Interviewer: What is the target, and where does the binder sit?

Designer: It is MobC, a plasmid mobilization relaxosome protein from Eubacteriales. The site is a largely hydrophobic surface formed mostly by helices. Every structure and outcome here comes from computation rather than measurement.

Interviewer: The target sequence is: MARPKKQLPPPKDHQLTIRLTKDLYDVLTADAAAAGLPRTEYIRQLITNRKPVIKQEVVFNDPEILRIFRNLGHYGANLNQIARYLNQGGTITNQIWKDIRECIAEIYNIRDAVKEMAGEYRGSH

The starting design, a three-helix minibinder of 63 residues, is: DEEFDEELLMKMIESGNLDKMAEGNDALVRYMESSDPEEKKELLEKAMKLFEEVLEFIRENKQ

Predicted complex (target, then binder):
Amino acid sequence: MARPKKQLPPPKDHQLTIRLTKDLYDVLTADAAAAGLPRTEYIRQLITNRKPVIKQEVVFNDPEILRIFRNLGHYGANLNQIARYLNQGGTITNQIWKDIRECIAEIYNIRDAVKEMAGEYRGSH
Amino acid sequence: DEEFDEELLMKMIESGNLDKMAEGNDALVRYMESSDPEEKKELLEKAMKLFEEVLEFIRENKQ
């Protein structure tokens, strides 16, 4: 007779041993004590509760999205300067044109990546 | 997807959409530098809203 499933917590049957620097051990000890937890339970909750913080950043902590953000940082470092220059009546140079085009391309990439992660991407339109 | 020609770029500059791009990008840079989860959320939402406005402008003014 197959056993009806019961909603038991999963067993804690995997062991990991790590070594910590003194500074890291002291931080762990103080933080666990502040939370009123044994160090091992505190670590388990950090792993488990990481999802609420990561959930707020899940769309944007994906390695692909983080790569796009870094690329935007590289091109966009000049974007504020370019915007000021052009707003003051500056002339669009070939380099300015190239930088703006590349920034726009990365903005398209980030929108596509976000849609793909949310499951809303539609192939061709 | 389409080529971004010089005319569209000039429209973006004149409409303030280049400023929106710069503001959105600045928000992303600050997002990457921040360690405050609430600040990171606000910065990311700001950036994505600004970028979506820019992309919508481009879509409406292509051709």

The first trial is N25A, in the binder's second helix. What happens?

Designer: The asparagine lies against target L72 and G76 and hydrogen-bonds to the L72 backbone. The substitution is predicted to be deleterious. Alanine only grazes this patch, probably because it is too small to fill it, and binder E52 loses its salt bridge to target R111.

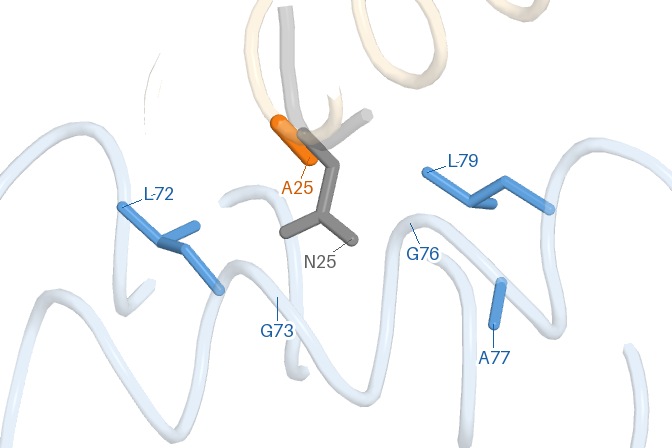
N25A beside target L72, G73 and G76, with the old side chain gray, the new one orange and target residues blue. Throughout, dashed lines are the polar contacts of just the one model drawn; a bond that most other predictions lack is treated as absent in the text.

Interviewer: What about K62V, at the end of the third helix?

Designer: The lysine has no stable contact with MobC, and valine is predicted to be neutral. It finds no partner either, so the starting sequence remains the working design.

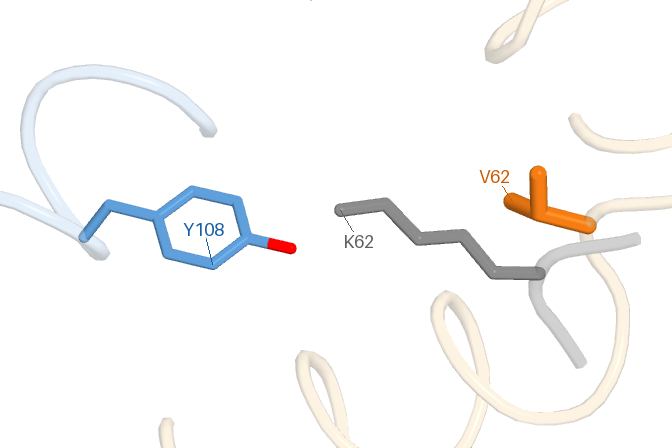
K62V with target Y108.

Interviewer: And E6Y, Y31K and F51L together?

Designer: Binder E6 brushes target W97, Y31 rests on target F69, and F51 meets target L72 and I107. The combination is predicted to be severely harmful. The binder can no longer be placed reliably. Removing aromatic rings from a hydrophobic interface may be responsible, but no substitution can be singled out.

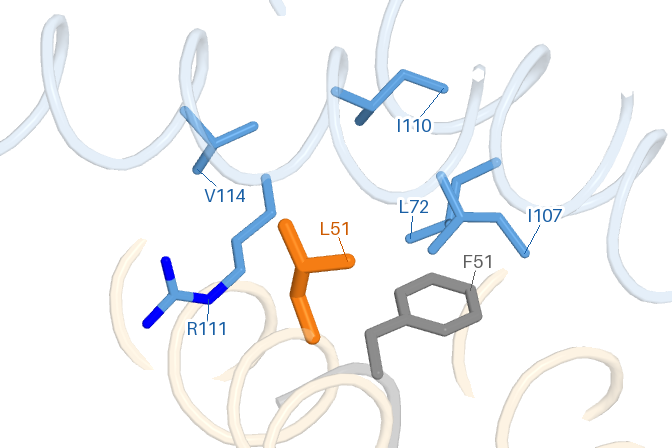
F51L with target L72, I107 and I110.

Interviewer: How does D1A fare?

Designer: The aspartate, in the binder's opening loop, makes no lasting target contact. Alanine is predicted to be harmless but brings no gain. It likewise stays clear of the interface.

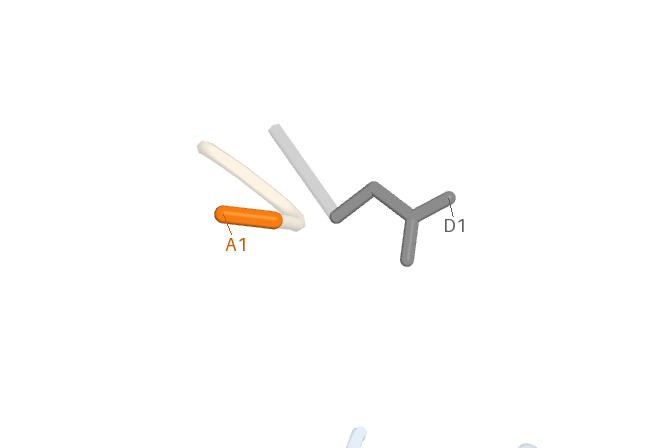
D1A, with the old binder overlaid on the new pose and no target residue near enough to draw.

Interviewer: What does E6I do in the first helix?

Designer: It replaces the glutamate that skims target W97, and it is predicted to be harmful. Isoleucine does settle against target I92 and W97, but binder N25 loses its hydrogen bond and packing with target L72. The local gain may come at the expense of fit elsewhere.

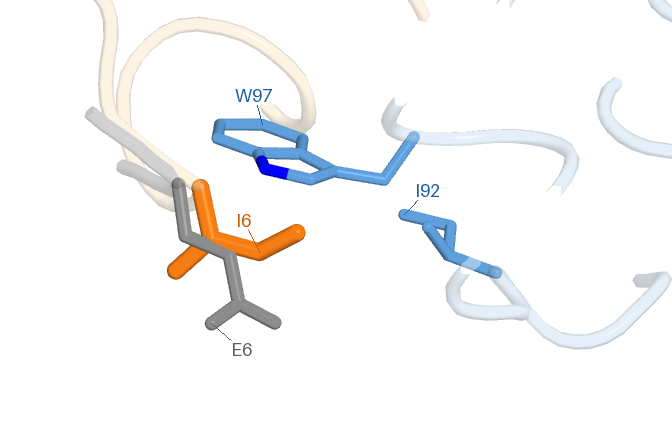
E6I with target I92 and W97.

Interviewer: And M10V, a turn further along?

Designer: Methionine just reaches target I92. This trial is predicted to be neutral. Valine keeps the same glancing contact, suggesting that the longer side chain adds little.

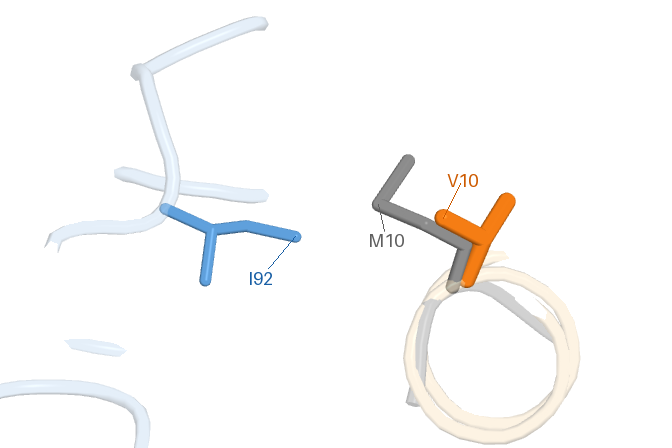
M10V near target I92, with the old binder overlaid on the new pose.

Interviewer: What comes of combining E2P, D5T and K40M?

Designer: In the binder's opening loop, E2 has no regular partner and D5 grazes target W97. Binder K40, in the third helix, has no stable contact. Together the substitutions are predicted to be beneficial, and all enter the working design. M40 lies against target K55, while P2 and T5 behave like their predecessors, and binder N25 and F51 lose contact with target L72. Removing a positive charge near a target lysine may help, though the credit cannot be divided.

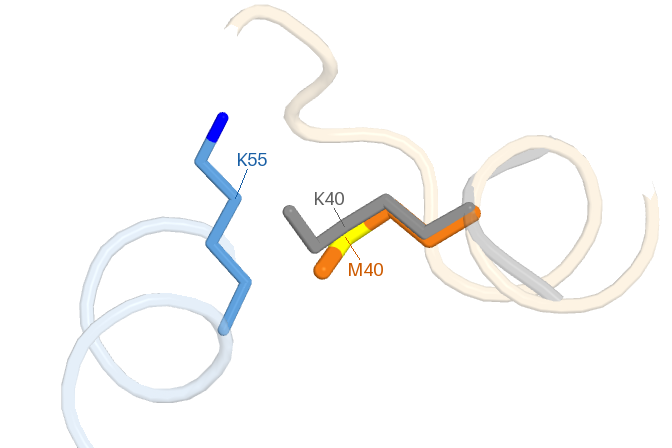
K40M near target K55, with the old binder overlaid on the new pose.

Interviewer: What about D19L, in the second helix?

Designer: The aspartate hydrogen-bonds to target N87. Replacing it is predicted to be neutral. Leucine leans on target A83 instead, perhaps trading a polar contact for a hydrophobic one of similar worth.

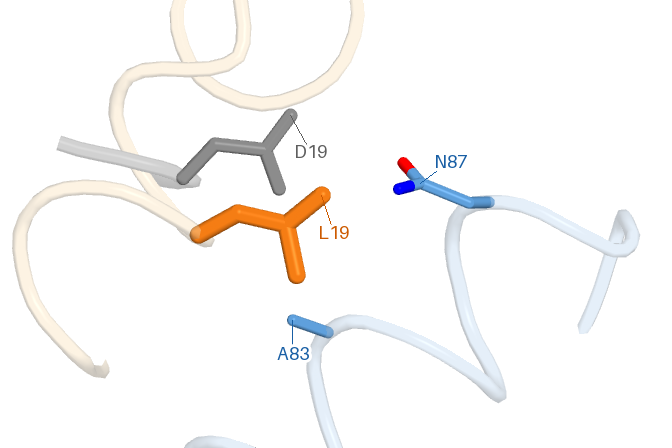
D19L with target A83 and N87.

Interviewer: And F4R, in the opening loop?

Designer: The phenylalanine nestles among target W97, R101 and I104. Arginine is predicted to be deleterious. It holds none of those contacts, probably because a flexible, charged chain replaces the ring poorly, especially beside the target's own arginine.

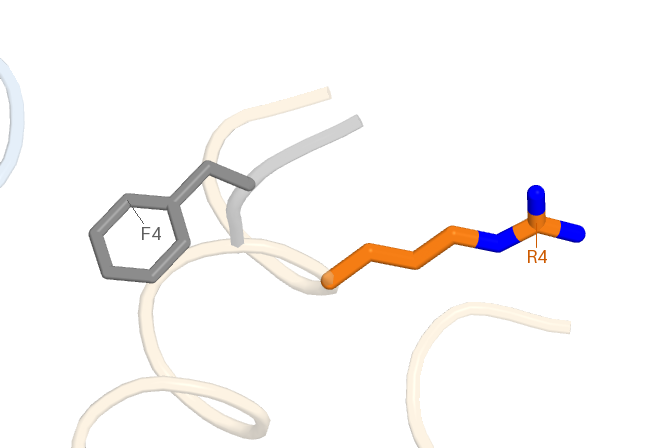
F4R, with the old binder overlaid on the new pose and no target residue near enough to draw.

Interviewer: How do D19S, S34E and L55Q fare together?

Designer: Binder D19 bonds to target N87, S34 sits in a loop without a partner, and L55, in the third helix, rests against target I107, Y108 and R111. This set is predicted to be strongly deleterious, and no dependable bound arrangement emerges. Putting a polar amide in the leucine's place is a plausible cause, but it is not tested alone.

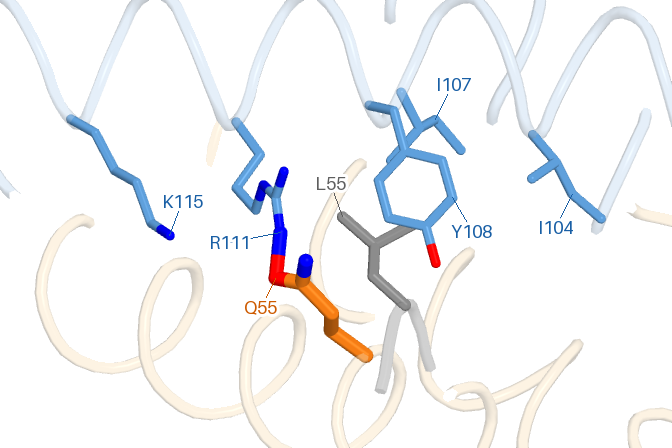
L55Q with target I107, Y108 and R111.

Interviewer: What does E52I do in that same helix?

Designer: In the working design, the glutamate lies along target R111 and forms a salt bridge with target K115. The substitution is predicted to be harmless, without improving anything. Isoleucine keeps the packing, so the salt bridge appears dispensable.

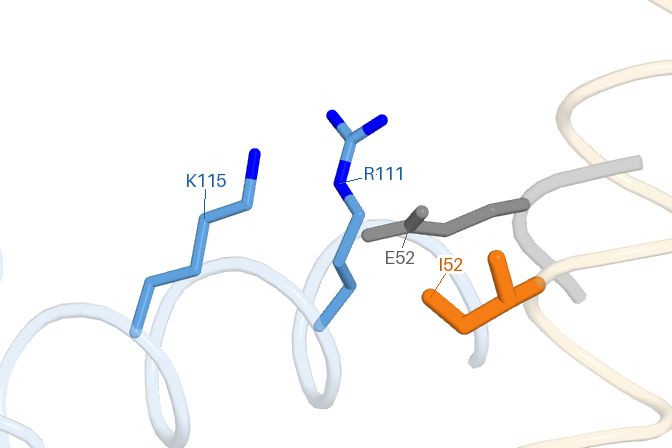
E52I with target R111 and K115.

Interviewer: And L44F, earlier in the third helix?

Designer: At this stage the leucine has no persistent target contact. Phenylalanine is predicted to be helpful and joins the working design. It reaches target F60, F69 and V114, while binder Y31 and K41 gain contact with target V58, including a hydrogen bond from the tyrosine to its backbone. The larger ring probably fills a hydrophobic space that leucine leaves open.

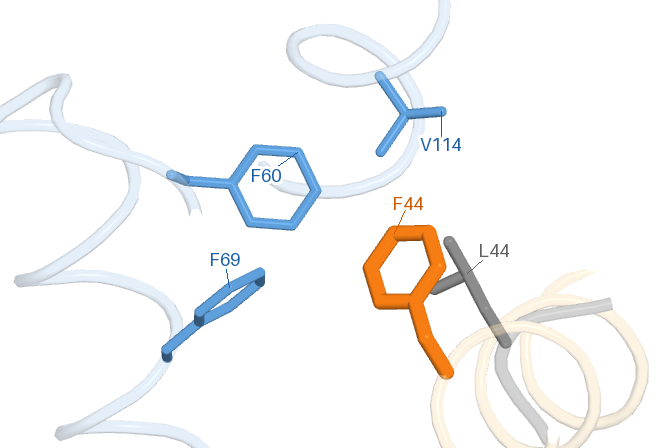
L44F with target F60, F69 and V114.

Interviewer: What happens with L18I, P37E and F44H?

Designer: Binder L18, in the second helix, contacts target A83 and I100. P37, in the third, brushes target I54 and V58, and F44 has the contacts just described. The trial is predicted to be very harmful. I18 keeps only target I100, E37 has no stable partner, and H44 merely grazes target V114. Histidine may be too polar for that space, although the other substitutions could share the blame.

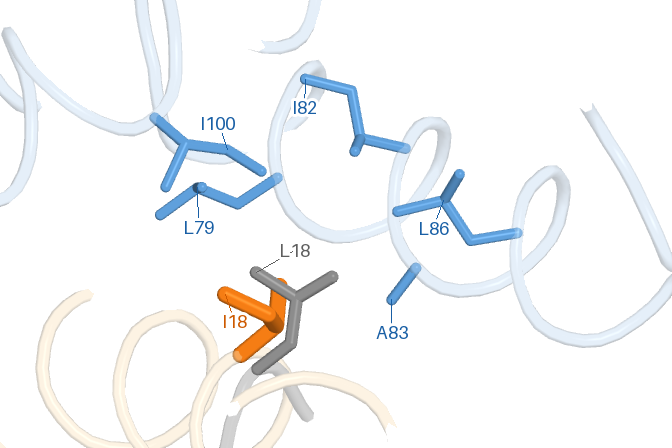
L18I with target A83, L86 and I100.

Interviewer: How about M10Q?

Designer: The methionine still only skims target I92, and glutamine is predicted to be neutral. It makes the same light contact. As with valine, the position seems tolerant because it lies at the edge of the interface.

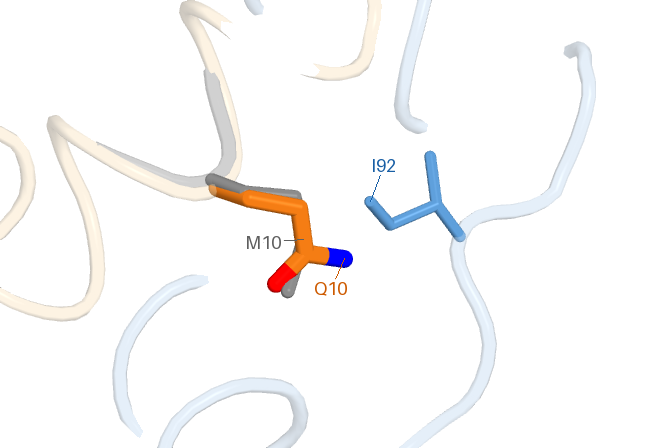
M10Q with target I92.

Interviewer: And Y31L, M40V and F51M together?

Designer: Binder Y31 meets target V58, F60 and F69 and hydrogen-bonds to the V58 backbone. M40 brushes target V58 and V59, and F51 rests on target I107. The result is predicted to be strongly deleterious. L31 keeps the target's phenylalanines but loses V58, as does binder K41. V40 meets target F60, and M51 retains target I107. Both trials replacing binder Y31 and F51 fare badly, which suggests that the rings matter, though neither is isolated.

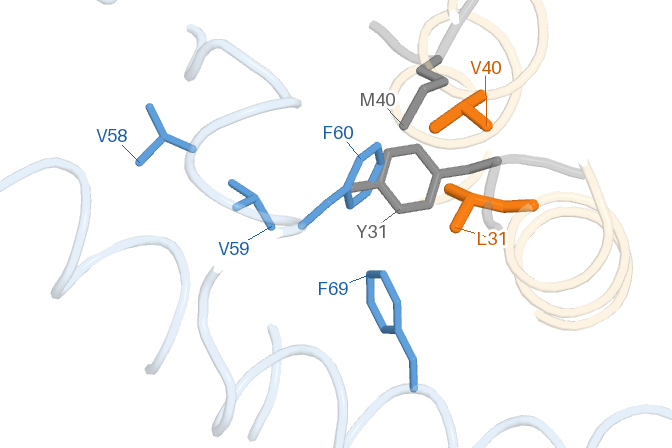
Y31L and M40V with target V58, V59, F60 and F69.

Interviewer: What does N25F do?

Designer: Here the asparagine contacts target L72, G76 and L79 and bonds to the L72 backbone. The substitution is predicted to be beneficial and is carried forward. Phenylalanine spans target L72, Y75, L79, C103 and I107, bridging two helices, although binder Y31 lets go of target V58. Given the setback with alanine, filling this hydrophobic groove seems to matter more than keeping the hydrogen bond.

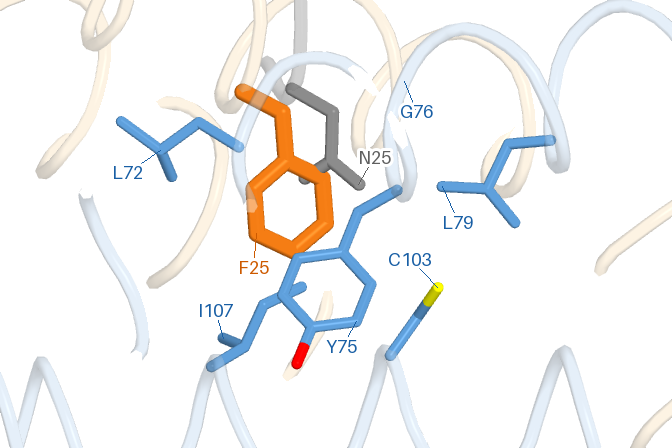
N25F with target L72, Y75, L79, C103 and I107.

Interviewer: What about E14P, in the first helix?

Designer: The glutamate has no regular target partner. Proline is predicted to be neutral and has none either. Elsewhere, binder Y31 gains a hydrogen bond to the backbone of target K55, and F44 meets target I54, with no evident benefit. Proline often disrupts helices, but may be tolerated this near the helix end.

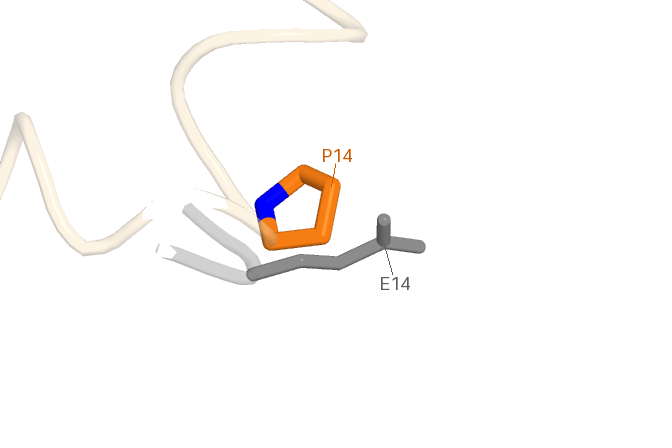
E14P, with no target residue near enough to draw.

Interviewer: And I58V, in the third helix?

Designer: Isoleucine sits against target I104. Shortening it is predicted to be harmless, though no improvement. Valine gives up that contact and just reaches target Y108. Other binder residues also cover target I104, which may cushion the loss.

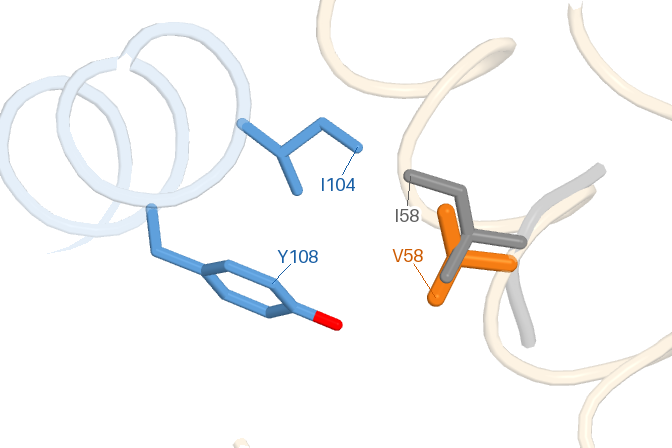
I58V with target I104 and Y108.

Interviewer: How does M40T fare?

Designer: The methionine now has no lasting target contact, and threonine is predicted to be neutral. It touches target K51 without apparent advantage, so methionine itself seems unnecessary in this design.

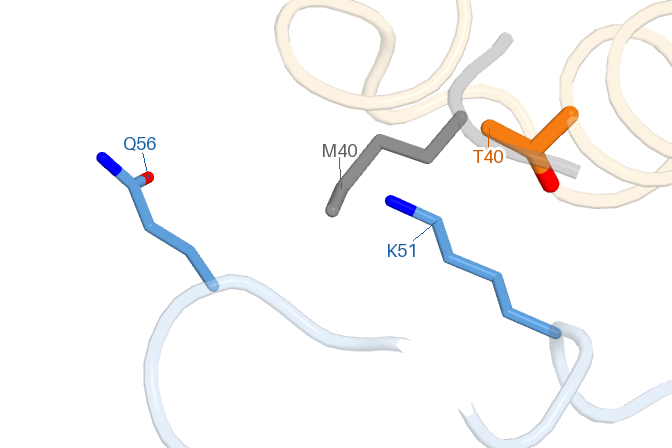
M40T with target K51 and Q56.

Interviewer: Which design comes out best overall?

Designer: The one carrying E2P, D5T, N25F, K40M and L44F. It is predicted to be far better than the start, with a confidently modelled interface. Its sequence is: DPEFTEELLMKMIESGNLDKMAEGFDALVRYMESSDPEEMKELFEKAMKLFEEVLEFIRENKQ

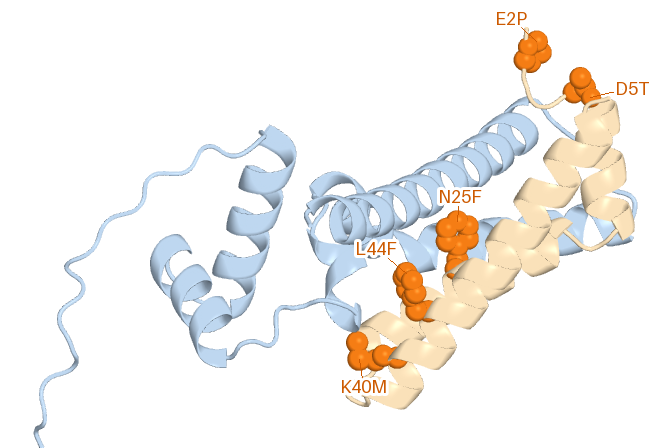
The whole final complex, with the target pale blue, the binder pale orange and side chains that differ from the start as orange spheres.

Interviewer: So what does this target want from a binder?

Designer: The predictions favor a broad hydrophobic face with aromatic anchors. Single substitutions support phenylalanine at binder position 4, against target W97, R101 and I104; at 25, in the groove between target L72 and I107; and at 44, which rests on target V114 in the final model.

They also favor keeping binder L18 on target I100, Y31 on target F69, and F51 and L55 around target I107, though that evidence comes only from combined substitutions. Binder L9, M21, L28 and M32 add nonpolar packing but are untested. Binder positions 1, 10, 14, 19, 40, 52, 58 and 62 tolerate the single changes tried.

The predictions argue against making the anchors small, polar or charged, and against assuming that any added hydrophobic contact helps, since isoleucine at binder position 6 gains contacts yet fares worse. They favor bulk where it fills a hydrophobic space on MobC.